The target was an ABM domain-containing protein from Glomerellales.

Target sequence: MGTDQIDLVAIITPKKGQTERFLSLFAACAAHAEKSEPGTLRYRIHRGKRDETSGAEELVVCETYENAAALQTHLAGAHVKAMVGEIEAGTLTENVKVIHVTPGAGYERARF

Starting nanobody, numbered sequentially rather than by an antibody scheme: EVQLVESGGGLVQAGGSLRLSCVASGIKRPRIILAWYRQPPGNERDWVATILLGITAYADSVKGRFTVSRDNAKNTLYLQMNSLEPEDTATYYCWDFSSGIWGQGTLVTVSS

In silico complex, binder last:
């Protein structure tokens, strides 16, 4: 293993009508992480555009943790518990996929 | 109500292997986050390993020796422990993150 850093991408398909609720729950996790979890280095959600054919929309989450302990600290949080509980109840999401990613190729240009 | 029952603990010589199981009952859907913790004699519970859907994370002290996995059809979480050391002696607990429920624990004793 090269670096201890853990990068995750999650792809979330919310149940119809649940996108804003998911964003609200995620925002609570993000606010706590920003204030209290220095090892959670990146925690962002992006809204996909609605699919014209199916009407489905997807959310893309990008997460970076400095190491496995930092990931565990984040997962142990009360706001994450609340969000995961609703996912497990089957009322919030149609599908959740989480991918562990490593650098492939490309660049990021600084923006003013 | 979620219930967790650990099994597979016992006495093993250093260098040996054991496989722990944790069977979940009282659930209607797959769990998103499950973990193993351990409590060495006279000490606090320490995090060992977490499985988040298909993503695994390990404490540094067990990385490369322990493997967490699960069988969703059986609602069972596993911990394969190889190359056991006396420092691995502890009561091992399964944790269901969203409910906050612990199992009763299974004792692992590693003799030198």
């Amino acid at each position: 293993m090269g670096t201890d850093q853990i990068d995750l991408v999650a792809i979330i398909t919310p149940k119809k009508g649940q996108t804003e609720r998911f964003l609200s729950l995620f925002a609570a996790c993000a606010a706590h992480a920003e204030k209290s979890e220095p090892g959670t280095l990146r925690y962002r959600i992006h809204r996909g555009k609605r699919d014209e054919t199916s009407g489905a929309e997807e959310l893309v989450v990008c997460e970076t943790y400095e190491n496995a302990a930092a990931l565990q600290t984040h997962l142990a949080g009360a706001h994450v518990k609340a969000m995961v509980g609703e996912i497990e109840a089957g009322t919030l999401t149609e599908n959740v996929k989480v991918i562990h990613v490593t650098p492939g190729a490309g660049y990021e240009r600084a923006r003013f | 109500e979620v219930q967790l029952v650990e099994s597979g603990g016992g006495l093993v010589q250093a260098g040996g292997s054991l496989r722990l199981s944790c069977v979940a009952s009282g659930i209607k859907r797959p769990r998103i986050i499950l973990a193993w913790y351990r409590q060495p004699p006279g000490n606090e519970r320490d995090w060992v390993a977490t499985i988040l859907l298909g993503i695994t994370a390990y404490a540094d002290s067990v990385k490369g020796r322990f493997t967490v996995s699960r069988d969703n059809a059986k609602n069972t979480l596993y911990l394969q422990m190889n190359s056991l050391e006396p420092e691995d002696t502890a009561t091992y607990y399964c944790w269901d993150f969203s409910s906050g429920i612990w199992g009763q624990g299974t004792l692992v004793t590693v003799s030198s």

All structures and effects described here were predicted by modelling, and none was tested in the lab.

## R31K

For R31K in the binder's CDR1, the computed result was tighter binding than the starting design. Arginine had formed a salt bridge with target E88, and lysine kept it while also resting against that residue. Elsewhere, binder F97 lost contact with target V80 and K81. Lysine may have fitted more closely beside the glutamate, though the contacts offered only a thin explanation. This mutant became the parent, the design on which further substitutions were made.

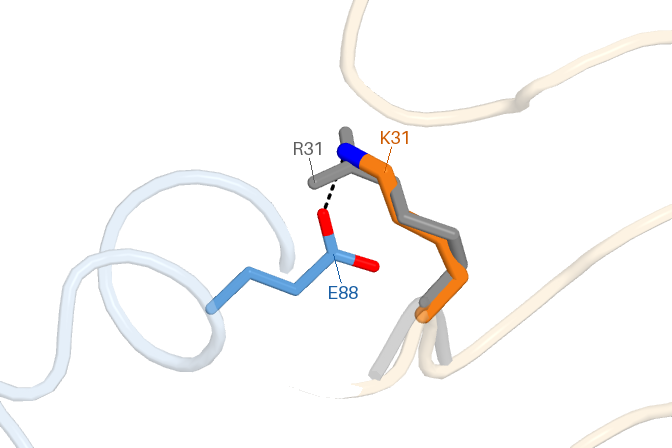
R31K beside target E88, with the old side chain in gray, the new one in orange and target residues in blue. In every panel, a dashed line is a polar contact in that particular model; some don't hold up in repeat predictions, and the text doesn't count them.

## L53I

Following L53I in CDR2, the complex was predicted to be less stable. Leucine had lain against both V96 and V98 on a target strand, whereas isoleucine reached only V96. The two side chains are equal in size, but isoleucine branches nearer the backbone, so shape probably mattered on this hydrophobic patch. L53 stayed.

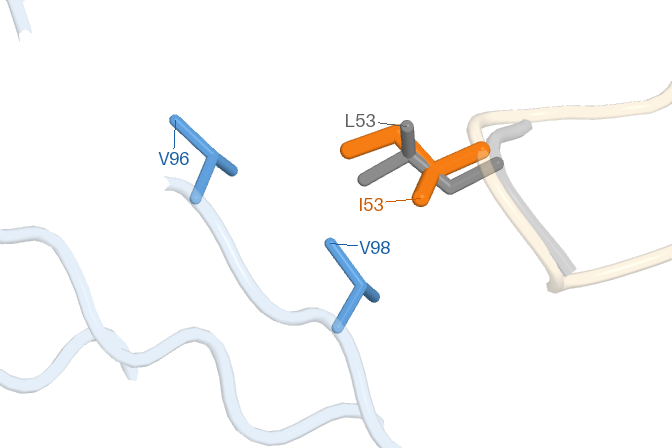
L53I with target V96 and V98.

## R29S

With R29S in CDR1, the binder roughly matched the parent in predicted binding. Arginine had leaned on target E88 and G90, and serine replaced those contacts with a hydrogen bond to the E88 backbone. A long, positive side chain therefore seemed dispensable here. The substitution was not kept.

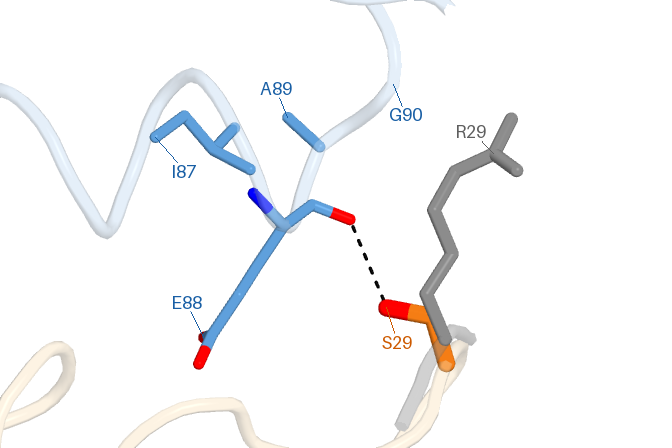
R29S near target I87, E88, A89 and G90.

## A57K

A57K on the binder sent predicted binding far below the parent's. This CDR2 alanine had only grazed A68 and L71 on a target helix. Lysine reached target I6 instead, and binder F97 regained contact with target K81. These additions did not explain the loss, but a long, charged side chain may have been hard to accommodate among mostly nonpolar neighbours. Alanine was retained.

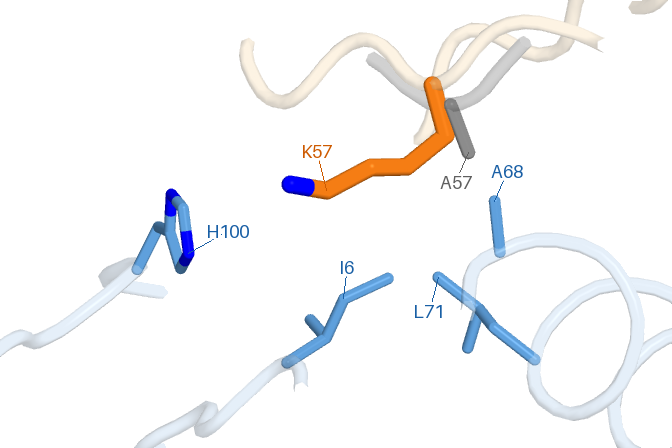
A57K among target I6, A68, L71 and H100.

## F97I

Modelling F97I in CDR3 gave tighter binding to the target. Phenylalanine had rested on target L75 and A76, while isoleucine touched only L75. Since contact was reduced, the gain may have come from a compact side chain sitting more easily against the helix than an aromatic ring. The mutant, carrying R31K and F97I, became the new parent.

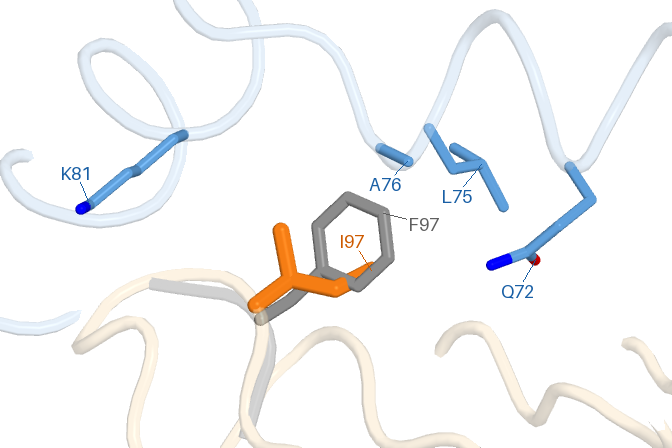
F97I beside target Q72, L75, A76 and K81.

## W95M

After W95M in CDR3, the modelled complex was about as stable as before. Tryptophan had touched target A76, whereas methionine found no lasting partner, and binder I97 also came away from target L75. Neither contact appeared essential. The parent kept W95.

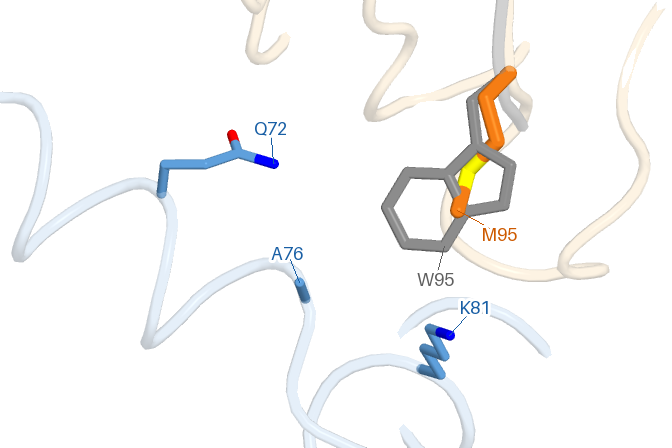
W95M near target Q72, A76 and K81.

## I32V

Carrying I32V in CDR1, the binder was predicted to perform on a par with the parent. Isoleucine had nestled against target V84, I87 and E88. The shorter valine lost I87 but preserved the rest, including a backbone hydrogen bond to E88, which may have been why the trimming was tolerated. I32 remained.

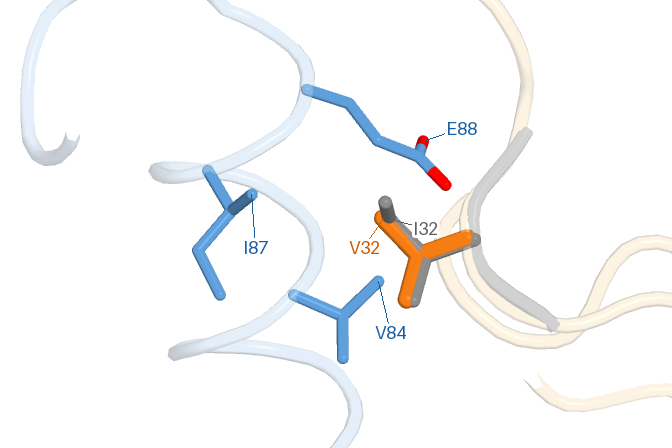
I32V against target V84, I87 and E88.

## R29Y

R29Y on the binder left predicted binding essentially flat. In the current parent, arginine touched target A89 and G90 and hydrogen-bonded to the A89 backbone. Tyrosine gave up that bond and lay across E88, A89 and G90. Together with the serine mutant, this suggested that the end of the target helix accepted very different side chains. The parent was unchanged.

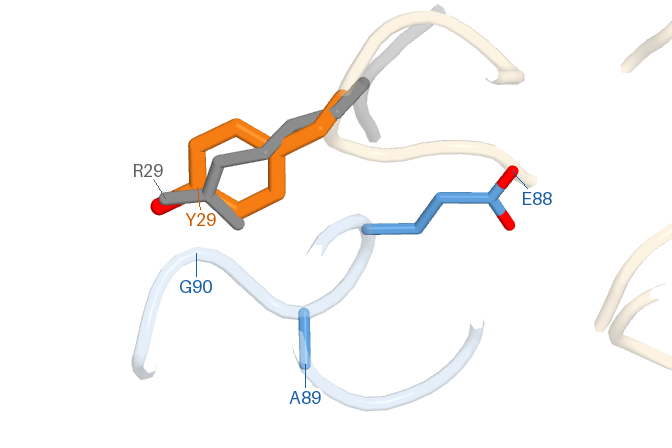
R29Y beside target E88, A89 and G90.

## T50Q

The prediction for T50Q in CDR2 was weaker binding. Threonine had hydrogen-bonded to target Q72, while glutamine merely pressed against Q72 and L75. Binder W47, in the framework, lost its own hydrogen bond to Q72 as well. Hydrogen bonds depend on distance and angle, and the longer side chain probably upset the arrangement around Q72 despite being polar itself. T50 was kept.

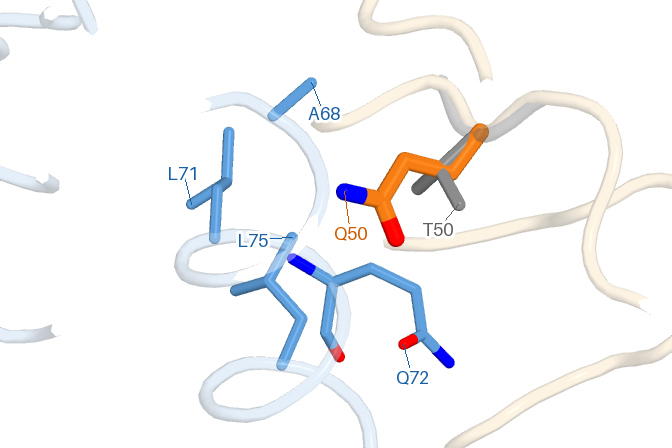
T50Q with target A68, L71, Q72 and L75.

## S98R

Following S98R in CDR3, the computed complex was less stable. Serine had sat against target V84 and hydrogen-bonded to E88. Arginine lay along target G85 and E88 without forming a hydrogen bond or salt bridge, and binder I97 lost contact with target L75. A small, well-placed hydroxyl apparently served this glutamate better than an extra positive charge. Serine stayed.

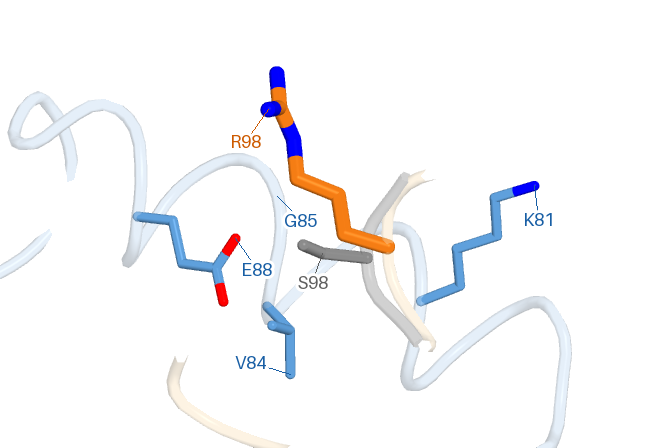
S98R near target K81, V84, G85 and E88.

## I97T

With I97T in place, the binder was about level with the parent in predicted binding. Isoleucine had touched target L75, and threonine contacted target K81 instead. Both side chains are compact and branch near the backbone, so size or shape may have counted for more than hydrophobicity in the earlier gain over phenylalanine. The parent retained I97.

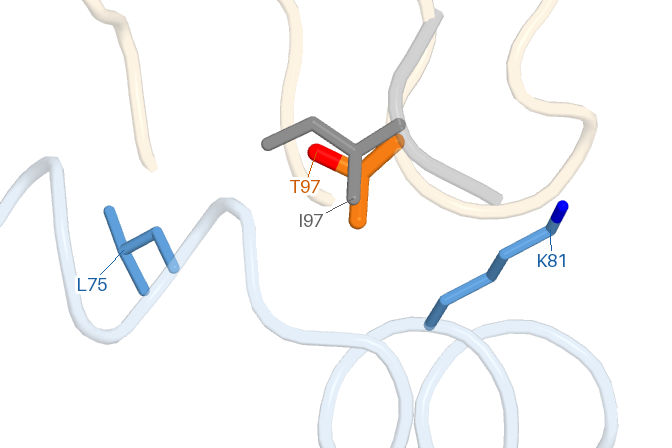
I97T with target L75 and K81.

## I33L

Computed binding was largely unaltered by I33L in CDR1. Leucine kept isoleucine's contact with target L75 and added contact with V84 and a backbone hydrogen bond to E88. However, binder L52 and I97 both drew away from L75, so gains and losses may have cancelled. The substitution was not carried forward.

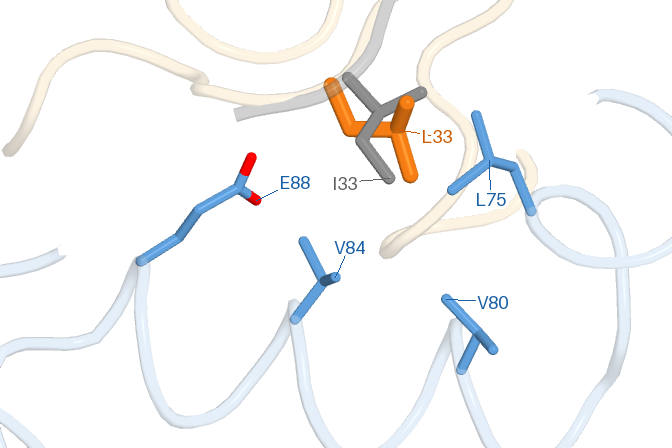
I33L among target L75, V80, V84 and E88.

## Y58I

After Y58I in CDR2, the predicted stability of the complex was about the same. Tyrosine and isoleucine each made only marginal contact with target A68, so the ring and its hydroxyl probably contributed little at the interface. Y58 remained.

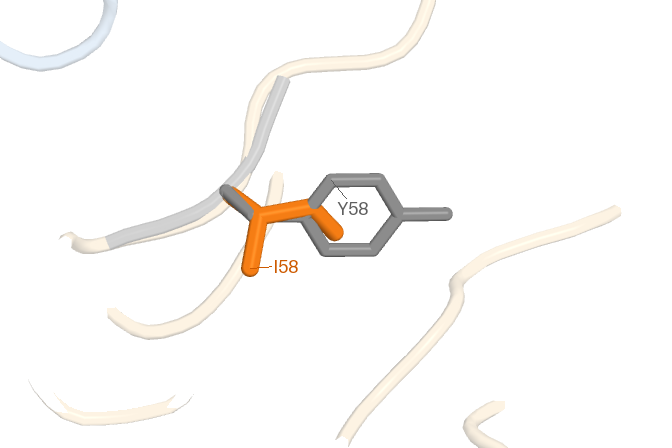
Y58I, with no target residue close enough to be drawn.

## K31R

With K31R, which restored the starting residue, the binder was computed to match the parent. Both side chains rested on target E88 and formed a salt bridge with it. The earlier advantage of lysine was not evident now that binder position 97 held isoleucine, so it may have depended on context or been less robust than it first looked. K31 was kept.

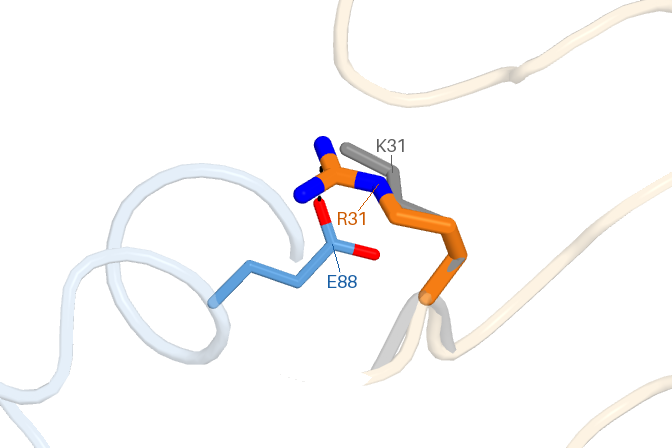
K31R beside target E88.

## S99W

S99W on the binder brought predicted binding down. This CDR3 serine had only brushed target K81, and tryptophan made no persistent contact. Meanwhile, binder I97 lost target L75 and binder S98 lost target V84. The bulky ring may have disturbed the loop while adding nothing to the interface. S99 stayed.

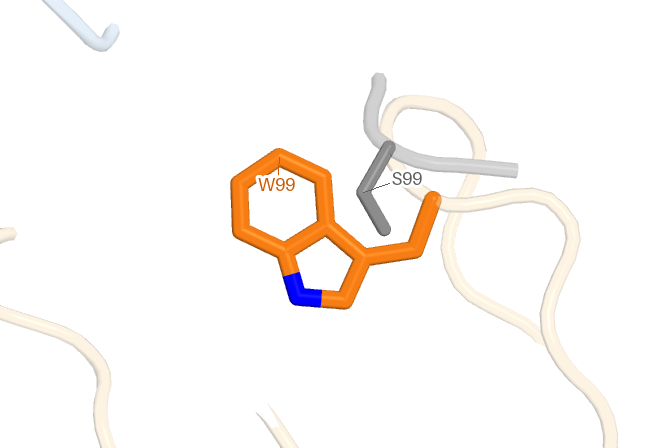
S99W, with no target residue near enough to be shown.

## G100A

The calculation for G100A in CDR3 showed little change in binding. Glycine and alanine both lay just within reach of target K81, and the added methyl group seemed to be tolerated without finding a useful partner. The parent kept glycine.

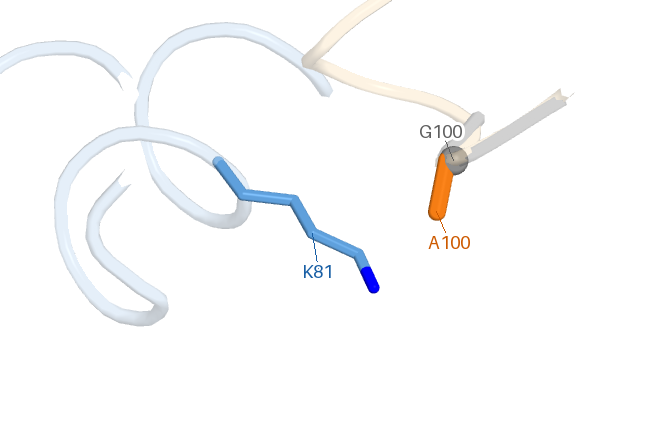
G100A near target K81.

## The resulting design

The best design carried R31K and F97I. It was predicted to bind far better than the starting nanobody, and its interface was modelled with confidence.

Final sequence: EVQLVESGGGLVQAGGSLRLSCVASGIKRPKIILAWYRQPPGNERDWVATILLGITAYADSVKGRFTVSRDNAKNTLYLQMNSLEPEDTATYYCWDISSGIWGQGTLVTVSS

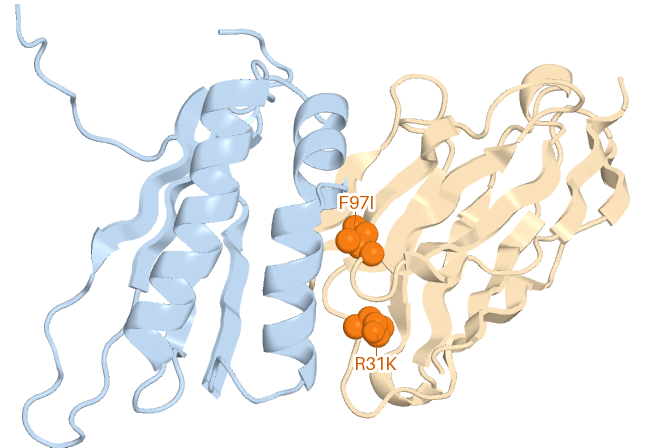
The whole final complex, with the target in pale blue, the binder in pale orange and the side chains that differ from the start as orange spheres.

## What the target wanted from a binder

The predictions favored close-fitting polar groups around target E88 and Q72. E88 was held by a positive side chain at binder position 31, either lysine or arginine in the final background, along with the backbone of binder I32 and the small hydroxyl side chain of S98. Q72 hydrogen-bonded to binder T50 and to the framework residues Y37 and W47. Longer replacements at positions 50 and 98 lost hydrogen bonds and weakened predicted binding.

Hydrophobic side chains covered the surrounding surface. Binder I32 met target V84 and I87, while binder I33, L52 and I97 gathered around target L75. On the target strands, binder L53 spanned V96 and V98, where leucine was preferred to isoleucine, and binder I55, which was never varied, touched L8, V98, I99 and H100. At binder position 97, the models favored compact isoleucine over phenylalanine, with threonine doing about as well as isoleucine.

Binder positions 29, 32, 33, 58, 95 and 100 tolerated the substitutions tried, without predicted gain. The models argued against putting large side chains in place of the small ones at binder positions 50, 57, 98 and 99, most strongly lysine at 57.